The target, a quorum-sensing regulator from Pseudomonadota, or possibly one domain of it: MEKRTPHTRLLKVKELVLKGNVKSTRTARDGAEELGLSFRDMCDVVCELTSADFYKSMTTHQDHTIWQDVYRPMLSCGRVYLKITVIDDVLIVSFKEL

The starting design, an 89-residue minibinder: SKLMEYRIEQELKAMSREEIKKELKKVILFVAVIADDDGEPDEEEDGGLTESQLVKKVDNMSDDELKKLYRRKKKRLMRYLEEDDEENQ

Folding the sequences together gives this model.
């Protein structure tokens, strides 16, 4: 399922990241590393997101109760596909060049 | 790894039944999101249940069932999160 509104408000996402309540998958860190970006850089990107960067929210294919927010910010290294989910912490699920 | 299994057992020793249930529900959901993004298949031991169904089932599991499920899901989550942080030398 998809929708055009964030599942988790961006302000809340940023608050969690600033508190250190954030983690990333190995896959997301590999994607960032290919762009020359560290985990700290990924967190900085999340904290600099705007509503204009939001693309869509989508569920997992197998469970339509689990939502993920997709942002496509333009960075100096190029446009990035950034997918997050929030349970208690922010999980950066995907971070890769478009 | 053996270190990963040791850490999981230390967590289980430190948590009450209610804490294990709360953490397990979170771990199930994180594993589900990551496995879906990576295109990985469901674990056979889930018996065909969706993640939401499995989370609901947690409340009524025995202590042994809870701990067994926690070990399995936590190992999978730790692999998704920690393999890129310098795998054990």
């Amino acid at each position: 399922m998809e929708k055009r509104t964030p599942h988790t408000r961006l302000l809340k996402v940023k608050e969690l990241v600033l508190k250190g309540n954030v983690k990333s998958t190995r896959t997301a860190r590999d994607g960032a590393e290919e762009l020359g970006l560290s985990f700290r850089d990924m967190c900085d990107v999340v904290c600099e997101l705007t509503s204009a960067d939001f693309y869509k929210s989508m569920t997992t294919h197998q469970d339509h109760t689990i939502w993920q927010d997709v942002y496509r910010p333009m960075l100096s290294c190029g446009r990035v596909y950034l997918k997050i989910t929030v349970i208690d912490d922010v999980l950066i699920v995907s971070f890769k060049e478009l | 790894s053996k270190l990963m299994e040791y850490r999981i057992e230390q967590e289980l020793k430190a948590m009450s039944r209610e804490e294990i249930k709360k953490e397990l529900k979170k771990v199930i959901l994180f594993v589900a999101v990551i496995a879906d993004d990576d295109g990985e298949p469901d674990e056979e031991e889930d018996g065909g249940l969706t993640e939401s169904q499995l989370v609901k089932k947690v409340d009524n599991m025995s202590d042994d069932e809870l701990k067994k499920l926690y070990r399995r899901k936590k190992k999978r989550l730790m692999r998704y999160l920690e393999e890129d942080d310098e795998e054990n030398q």

The site on the target takes in strand residues (Lys23, Ser24, Gln68, Lys83, Thr85, Leu91, Val93, Ser94), helical residues (Arg26, Thr27, Arg29) and loop residues (Thr25, Thr60 to Asp63, Thr65, Ile66, Ile87, Asp88). The starting binder lays its second helix across this surface, with further contacts from helix 3, helix 4 and the loop that follows.

All structures and outcomes here come from comparing computed models, and none is measured. Each variant is made from the best design so far, called the reference, and judged against it. Edits always refer to binder residues.

## Variant 1: Asp38Gly

How does Asp38Gly, in helix 2, affect binding?

Predicted binding is essentially unaltered. Asp38 forms a hydrogen bond with the target's Thr27, while glycine has no side chain and makes no lasting contact. Losing the bond costs so little that aspartate appears to gain little from it. The starting design remains the reference.

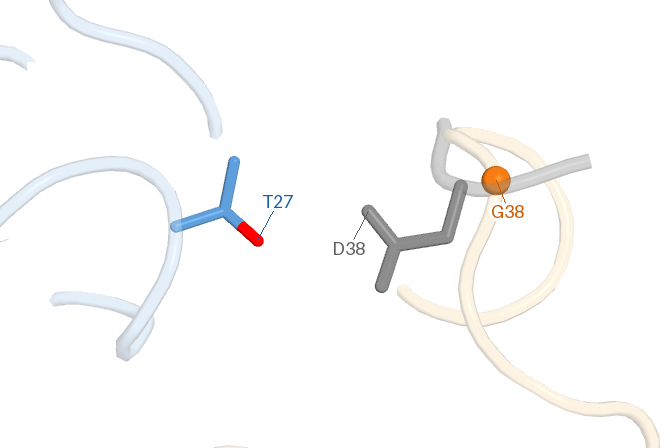
Asp38Gly beside target Thr27, with the old side chain in gray, the new in orange and the target's residues in blue. In every panel, a dashed line is a polar contact in that particular model; the description keeps to bonds found in a majority of the models.

## Variant 2: Ile34Leu

Would Ile34Leu, in helix 2, be expected to raise or lower binding?

Lower it, most likely. Ile34 rests against the target's Thr25 and Leu91, but the leucine variant cannot be placed reliably, so its contacts offer no explanation. Leucine is just as large and branches farther from the backbone, which suggests that shape matters here. The edit is dropped.

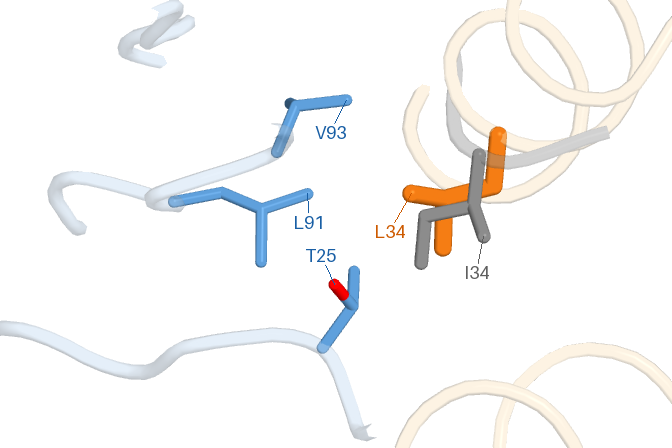
Ile34Leu with target Thr25, Leu91 and Val93.

## Variant 3: Asp42Glu/Asp84Glu

Is Asp42Glu/Asp84Glu, a pair of loop edits, likely to harm binding?

No, it is predicted to be neutral. Either acid at position 42 only grazes the target's Gln62. Asp84 brushes the target's Arg29, and Glu84 finds no regular partner. Both edits preserve charge at the fringe of the interface, which probably explains the indifference. Neither is kept.

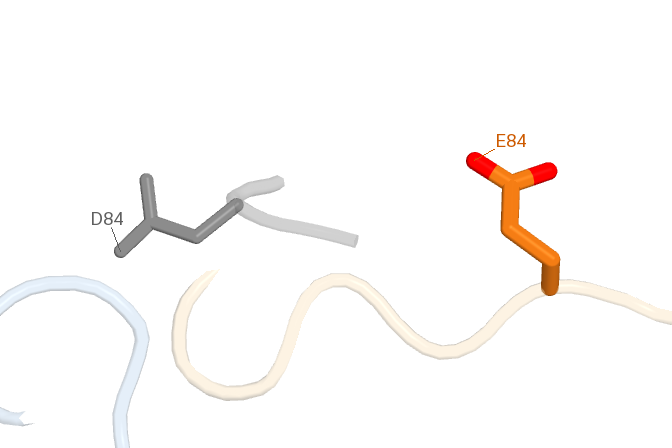
Asp84Glu, with the old binder laid onto the new pose and no target residue near enough to draw.

## Variant 4: Asp38Glu

Does Asp38Glu, in helix 2, give a better, worse or equivalent binder?

A far better binder, by prediction. Both acids hydrogen-bond to the target's Thr27, so the contacts alone do not explain the size of the gain. Glutamate is one methylene longer and may reach the threonine hydroxyl with better geometry. This variant becomes the reference.

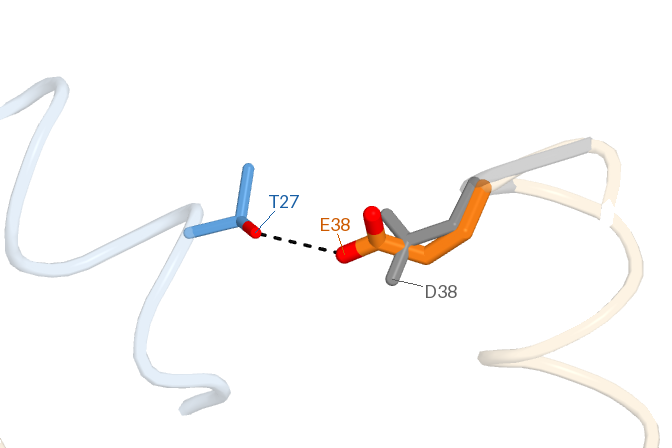
Asp38Glu with target Thr27.

## Variant 5: Phe30Val

What does Phe30Val, in helix 2, do to binding?

The effect is favourable: modelled binding improves. Phe30 lies against the target's Thr85, Ile87 and Leu91, whereas valine reaches only Ile87. Elsewhere, binder Val33 gains target Ile66, binder Glu82 gains a backbone hydrogen bond with target Arg29, and binder Leu29 loses target Ile87. The rigid ring may be too bulky for the helix to settle well. Val30 is carried forward.

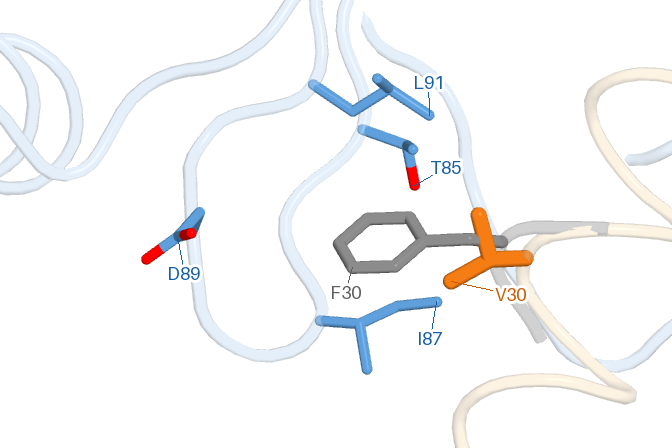
Phe30Val with target Thr85, Ile87, Asp89 and Leu91.

## Variant 6: Met61Leu

Should Met61Leu, in a binder loop, raise or lower binding?

Neither; predicted binding stays about level. Neither side chain holds a contact with the target. The binder's distant Glu82 and Glu83 trade target Arg29 for salt bridges with target Arg26 and Lys23, respectively, which hints that this tail has several comparable arrangements. The reference stands.

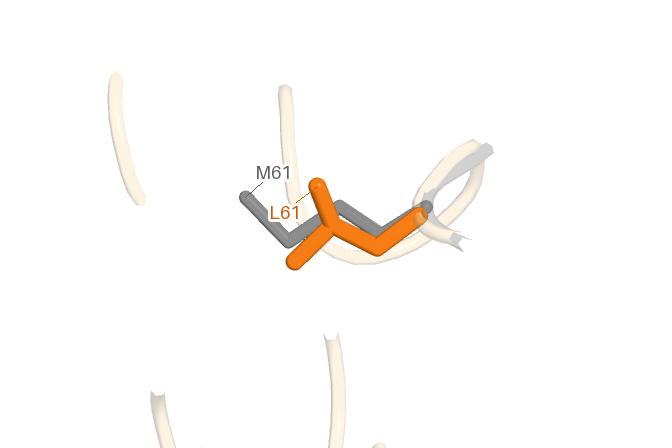
Met61Leu, with no target residue near enough to draw.

## Variant 7: Val30Leu/Leu81Gln

Is Val30Leu/Leu81Gln, in helices 2 and 4, likely to harm binding?

Yes, it is predicted to be harmful. Leu30 keeps target Ile87 and adds Leu91. Leu81, however, packs against target Thr25 and makes a backbone hydrogen bond with target Arg29, while the polar Gln81 only skims the surface. A loosened helix 4 is a plausible cause, though the two edits are not separated. Both are dropped.

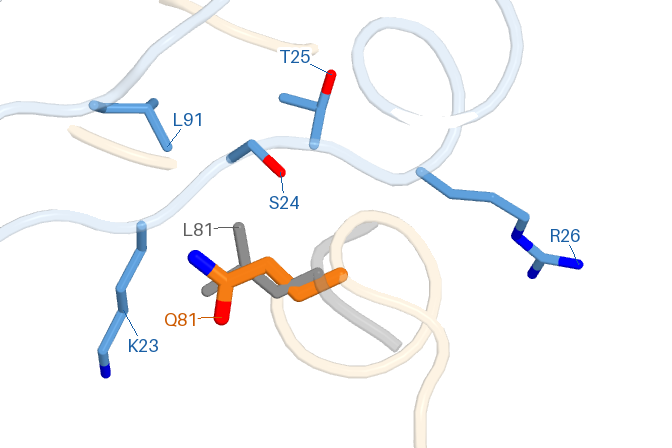
Leu81Gln with target Lys23, Ser24, Thr25, Arg26 and Leu91.

## Variant 8: Glu38Asp

Is the binder better, worse or equivalent with Glu38Asp?

Far worse, in the model. Glu38 hydrogen-bonds to the target's Thr27, and the shorter aspartate now hardly reaches it. As the charge is the same, this supports the idea that reach is what counts at this point on helix 2. Glu38 stays.

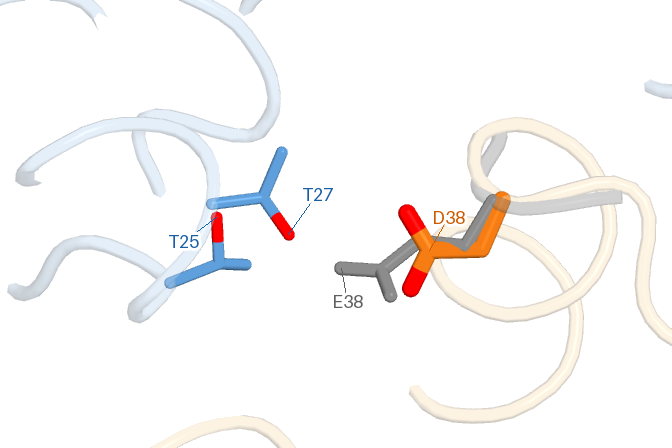
Glu38Asp with target Thr25 and Thr27.

## Variant 9: Val33Thr

What is the effect of Val33Thr, in helix 2?

It is strongly unfavourable: predicted binding suffers greatly. Val33 nestles among the target's Ile66, Gln68, Thr85 and Val93, and threonine retains only Ile66 and Gln68. The two side chains are nearly the same shape, so the likely trouble is a hydroxyl replacing a methyl where it must shed water without a compensating hydrogen bond. Val33 stays.

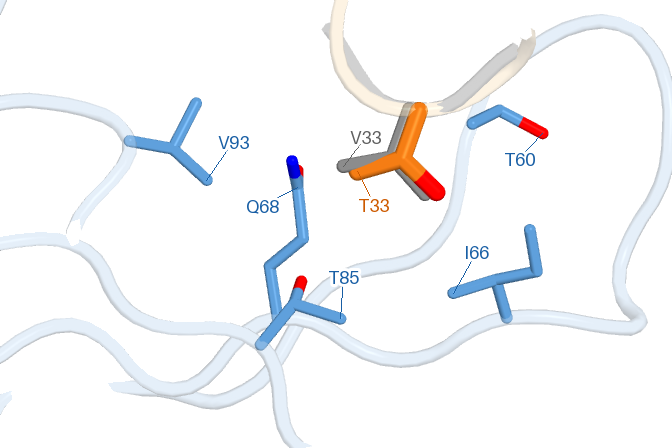
Val33Thr with target Thr60, Ile66, Gln68, Thr85 and Val93.

## Variant 10: Ile34Met/Asp37Glu

Would Ile34Met/Asp37Glu, both in helix 2, be expected to raise or lower binding?

Lower it, most likely, and by a lot. Met34 still meets target Thr25 and Leu91. Glu37 keeps the salt bridge to target Lys83 and the contact with Val93, adding Thr27 and a hydrogen bond to Ser94. Yet binder Val33 loses target Ile66 and Gln68, and binder Tyr80 loses its backbone hydrogen bond with target Arg26. One or both longer side chains may push the binder out of position. Neither is kept.

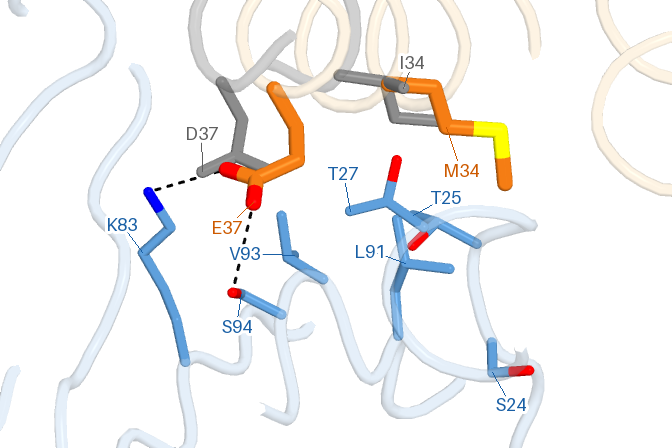
Ile34Met/Asp37Glu with target Thr25, Thr27, Lys83, Leu91, Val93 and Ser94.

## Variant 11: Val30Met/Glu82Gly

Is Val30Met/Glu82Gly, in helix 2 and the tail, likely to harm binding?

No, it is predicted to help. Met30 extends from target Ile87 to Leu91, perhaps covering this hydrophobic patch more flexibly than phenylalanine does. Gly82 gives up a backbone hydrogen bond with target Arg29. The binder's Glu83 also lets go of Arg29, while its Asp84 gains a salt bridge to target Arg26. Neither edit can be credited alone, and both enter the reference.

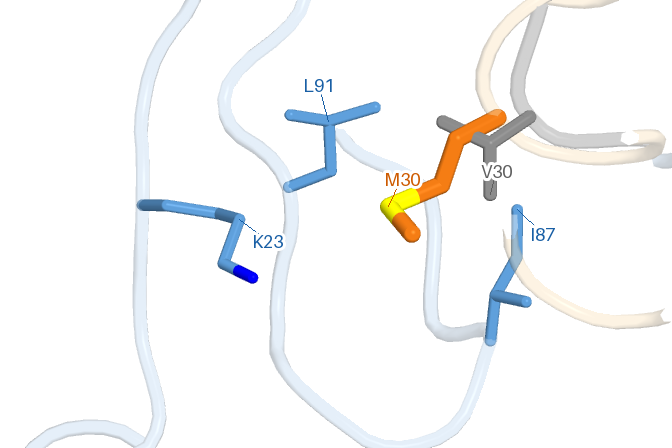
Val30Met with target Lys23, Ile87 and Leu91.

## Variant 12: Glu51Pro

Does Glu51Pro, in helix 3, make a better, worse or equivalent binder?

A better binder, as computed. Glu51 touches the target's Ile66 but holds its negative charge close to the target's Asp63. Proline is uncharged and sits against both. Relief of that repulsion is the likely benefit, possibly helped by a stiffer backbone. Pro51 is carried forward.

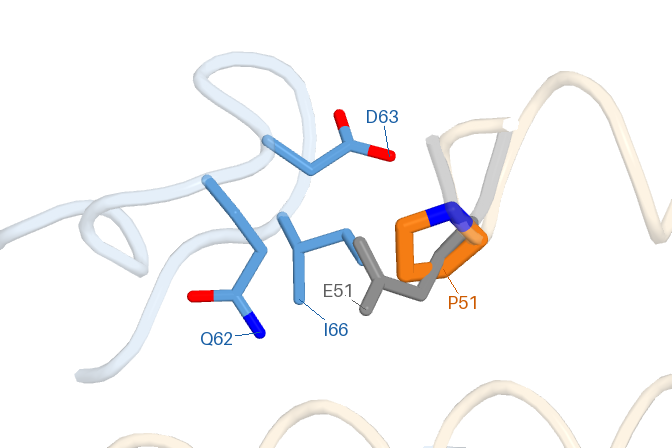
Glu51Pro with target Gln62, Asp63 and Ile66.

## Variant 13: Ile34Val

How does binding respond to Ile34Val, in helix 2?

The predicted effect is neutral. Valine keeps target Thr25 and loses Leu91, while binder Leu81 picks up Thr25. Unlike leucine, valine shares isoleucine's branch at the beta carbon, so that shape may matter more than size. The reference keeps Ile34.

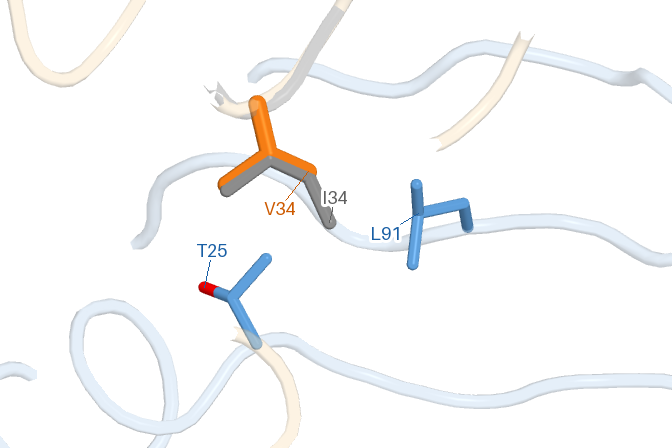
Ile34Val with target Thr25 and Leu91.

## Variant 14: Lys26Val/Asp36Leu

Should Lys26Val/Asp36Leu, both in helix 2, raise or lower binding?

Lower it, the model suggests. Val26 still touches target Ile87 but loses lysine's salt bridge to target Asp88. Leu36 stays against target Thr60 but cannot make aspartate's hydrogen bonds to the side chain and backbone of target His61. Binder Pro51 also leaves target Asp63 and Ile66. Either lost polar pairing could account for the decline, and both edits are dropped.

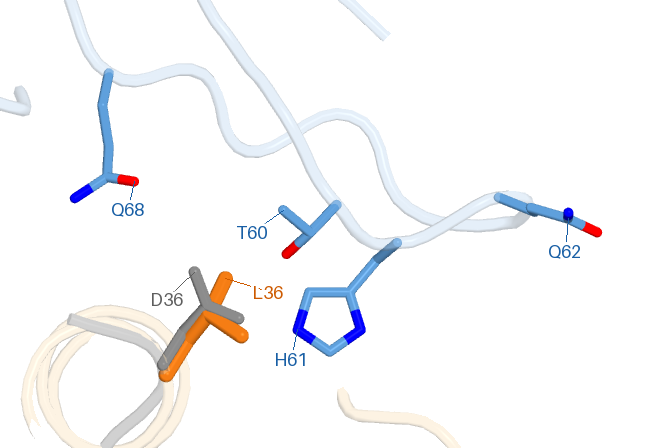
Asp36Leu with target Thr60, His61, Gln62 and Gln68.

## Variant 15: Asp37Ser

Is Asp37Ser, in helix 2, likely to harm binding?

No, it is expected to be neutral. Asp37 forms a salt bridge with the target's Lys83 and touches its Val93. Serine instead hydrogen-bonds to Lys83 and to the target's Ser94, apparently a fair exchange, so a charge does not seem essential here. The reference is unchanged.

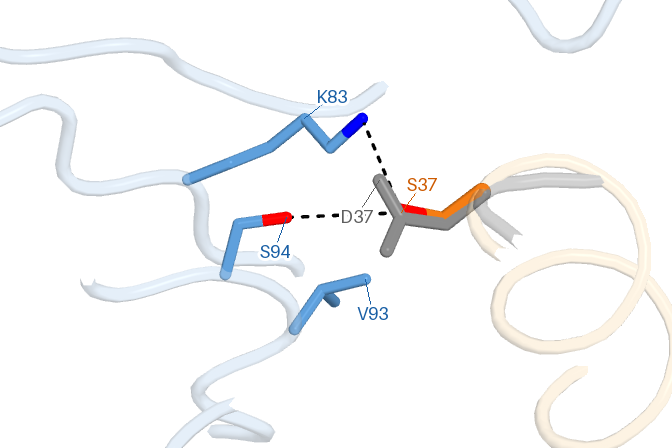
Asp37Ser with target Lys83, Val93 and Ser94.

## Variant 16: Asp36Tyr/Asp37Met

Is the binder better, worse or equivalent with Asp36Tyr/Asp37Met, in helix 2?

Far worse, by prediction. Tyr36 still lies against target Thr60 and His61, and Met37 against target Lys83 and Val93, but the hydrogen bonds to His61 and the salt bridge to Lys83 are gone. Covering polar groups without partnering them is probably costly, though each edit's share is unknown. Both aspartates stay.

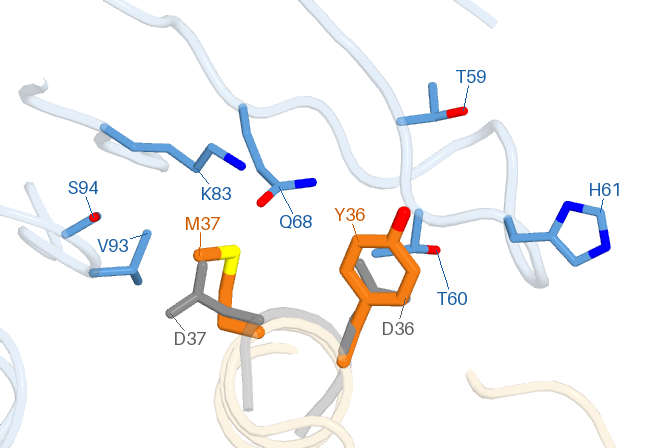
Asp36Tyr/Asp37Met with target Thr60, His61, Gln68, Lys83, Val93 and Ser94.

## Variant 17: Leu29Phe

What effect does Leu29Phe, in helix 2, have on binding?

Modelled binding is about the same. Leucine and phenylalanine both lean on the target's Ile66 and Ile87. There seems to be room for a ring here, but it finds no new partner. The edit is not carried forward.

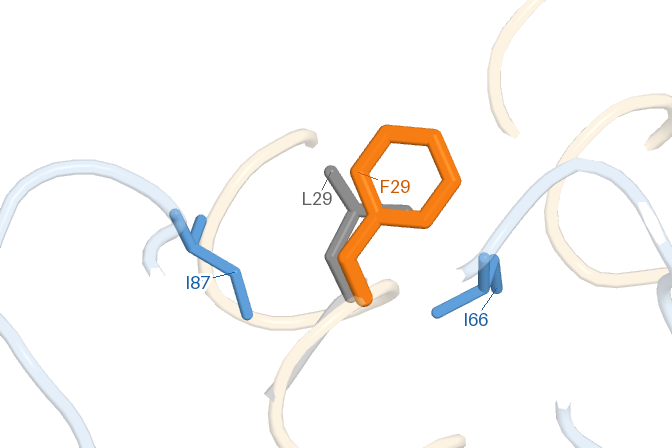
Leu29Phe with target Ile66 and Ile87.

## Variant 18: Ile34Tyr

Would Ile34Tyr, in helix 2, be expected to raise or lower binding?

Lower it sharply, most likely. Tyrosine keeps target Thr25 and Leu91 and adds Val93, but the binder's neighbouring Val33 loses target Gln68. Although other contacts appear, the large ring probably wedges into a space better suited to isoleucine or valine and shifts the helix. Ile34 stays.

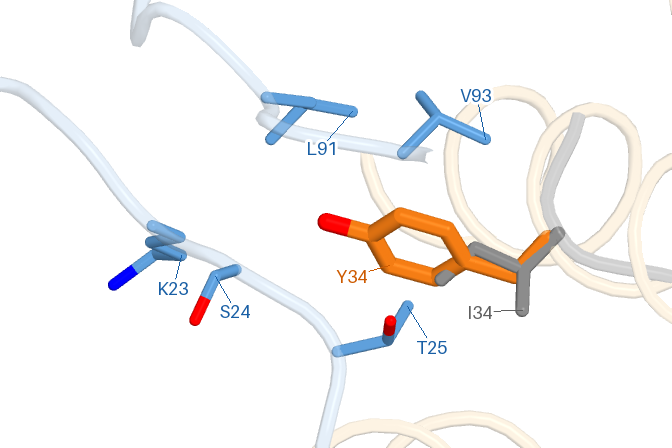
Ile34Tyr with target Lys23, Ser24, Thr25, Leu91 and Val93.

## Variant 19: Leu29Thr/Asp42Ser

Is Leu29Thr/Asp42Ser, in helix 2 and a loop, likely to harm binding?

No, the prediction is neutral. Thr29 keeps leucine's contacts with target Ile66 and Ile87, and Ser42, like aspartate, only brushes target Gln62. Position 29 seems to accept a hydroxyl more readily than position 33, perhaps because it is less enclosed. The reference stands.

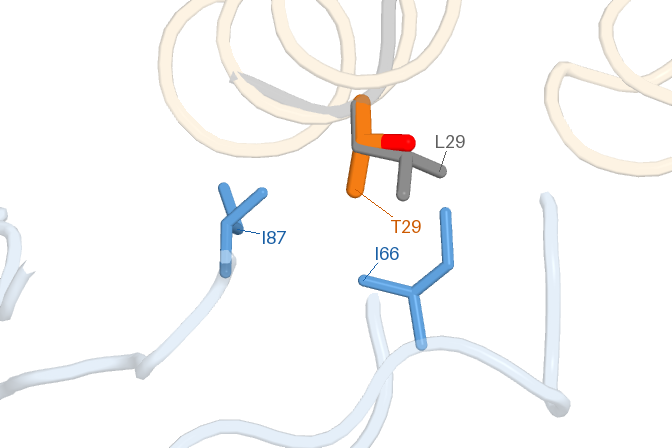
Leu29Thr with target Ile66 and Ile87.

## The best design and what the target wants

The best design overall is variant 12: SKLMEYRIEQELKAMSREEIKKELKKVILMVAVIADDEGEPDEEEDGGLTPSQLVKKVDNMSDDELKKLYRRKKKRLMRYLGEDDEENQ

It differs from the start by Phe30Met/Asp38Glu/Glu51Pro/Glu82Gly. It is predicted to bind far better, and its interface is modelled with confidence.

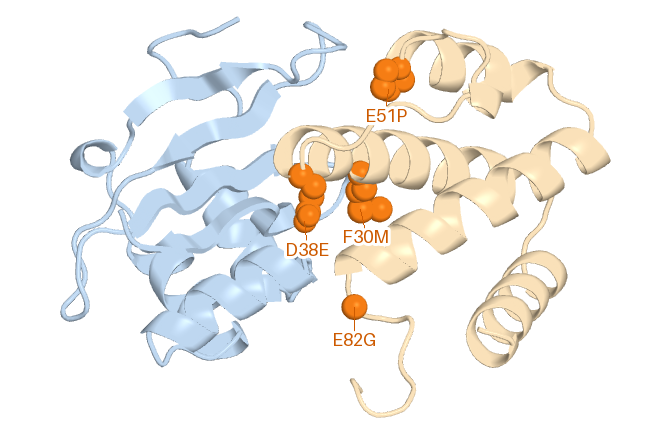
The whole final complex, with the target in pale blue, the binder in pale orange and the side chains that differ from the start as orange spheres.

Helix 2 carries most of the interface. At its centre, the predictions favour compact, nonpolar, beta-branched side chains: valine at 33, against target Gln68, Thr85 and Val93, and isoleucine or valine at 34, by target Thr25. At 30, facing target Ile87, they prefer valine to phenylalanine, and methionine does better still when paired with Gly82. Position 29 is more forgiving.

Around this core they favour well-matched polar partners, most clearly glutamate at 38 for target Thr27, along with aspartate or serine at 37 for target Lys83. The binder's Asp36 and Lys26, which pair with target His61 and Asp88, look worth keeping, as does its Leu81, though the evidence comes only from combined edits. Near target Asp63, proline is preferred to glutamate at 51. The binder's Ser52 and Tyr80 supply further hydrogen bonds but are untested.

The predictions argue against a hydroxyl at 33, leucine or a large ring at 34, a shorter side chain at 38, and replacing both acids at 36 and 37 with bulky uncharged residues. They give no reason to add bulk just to touch more of the target.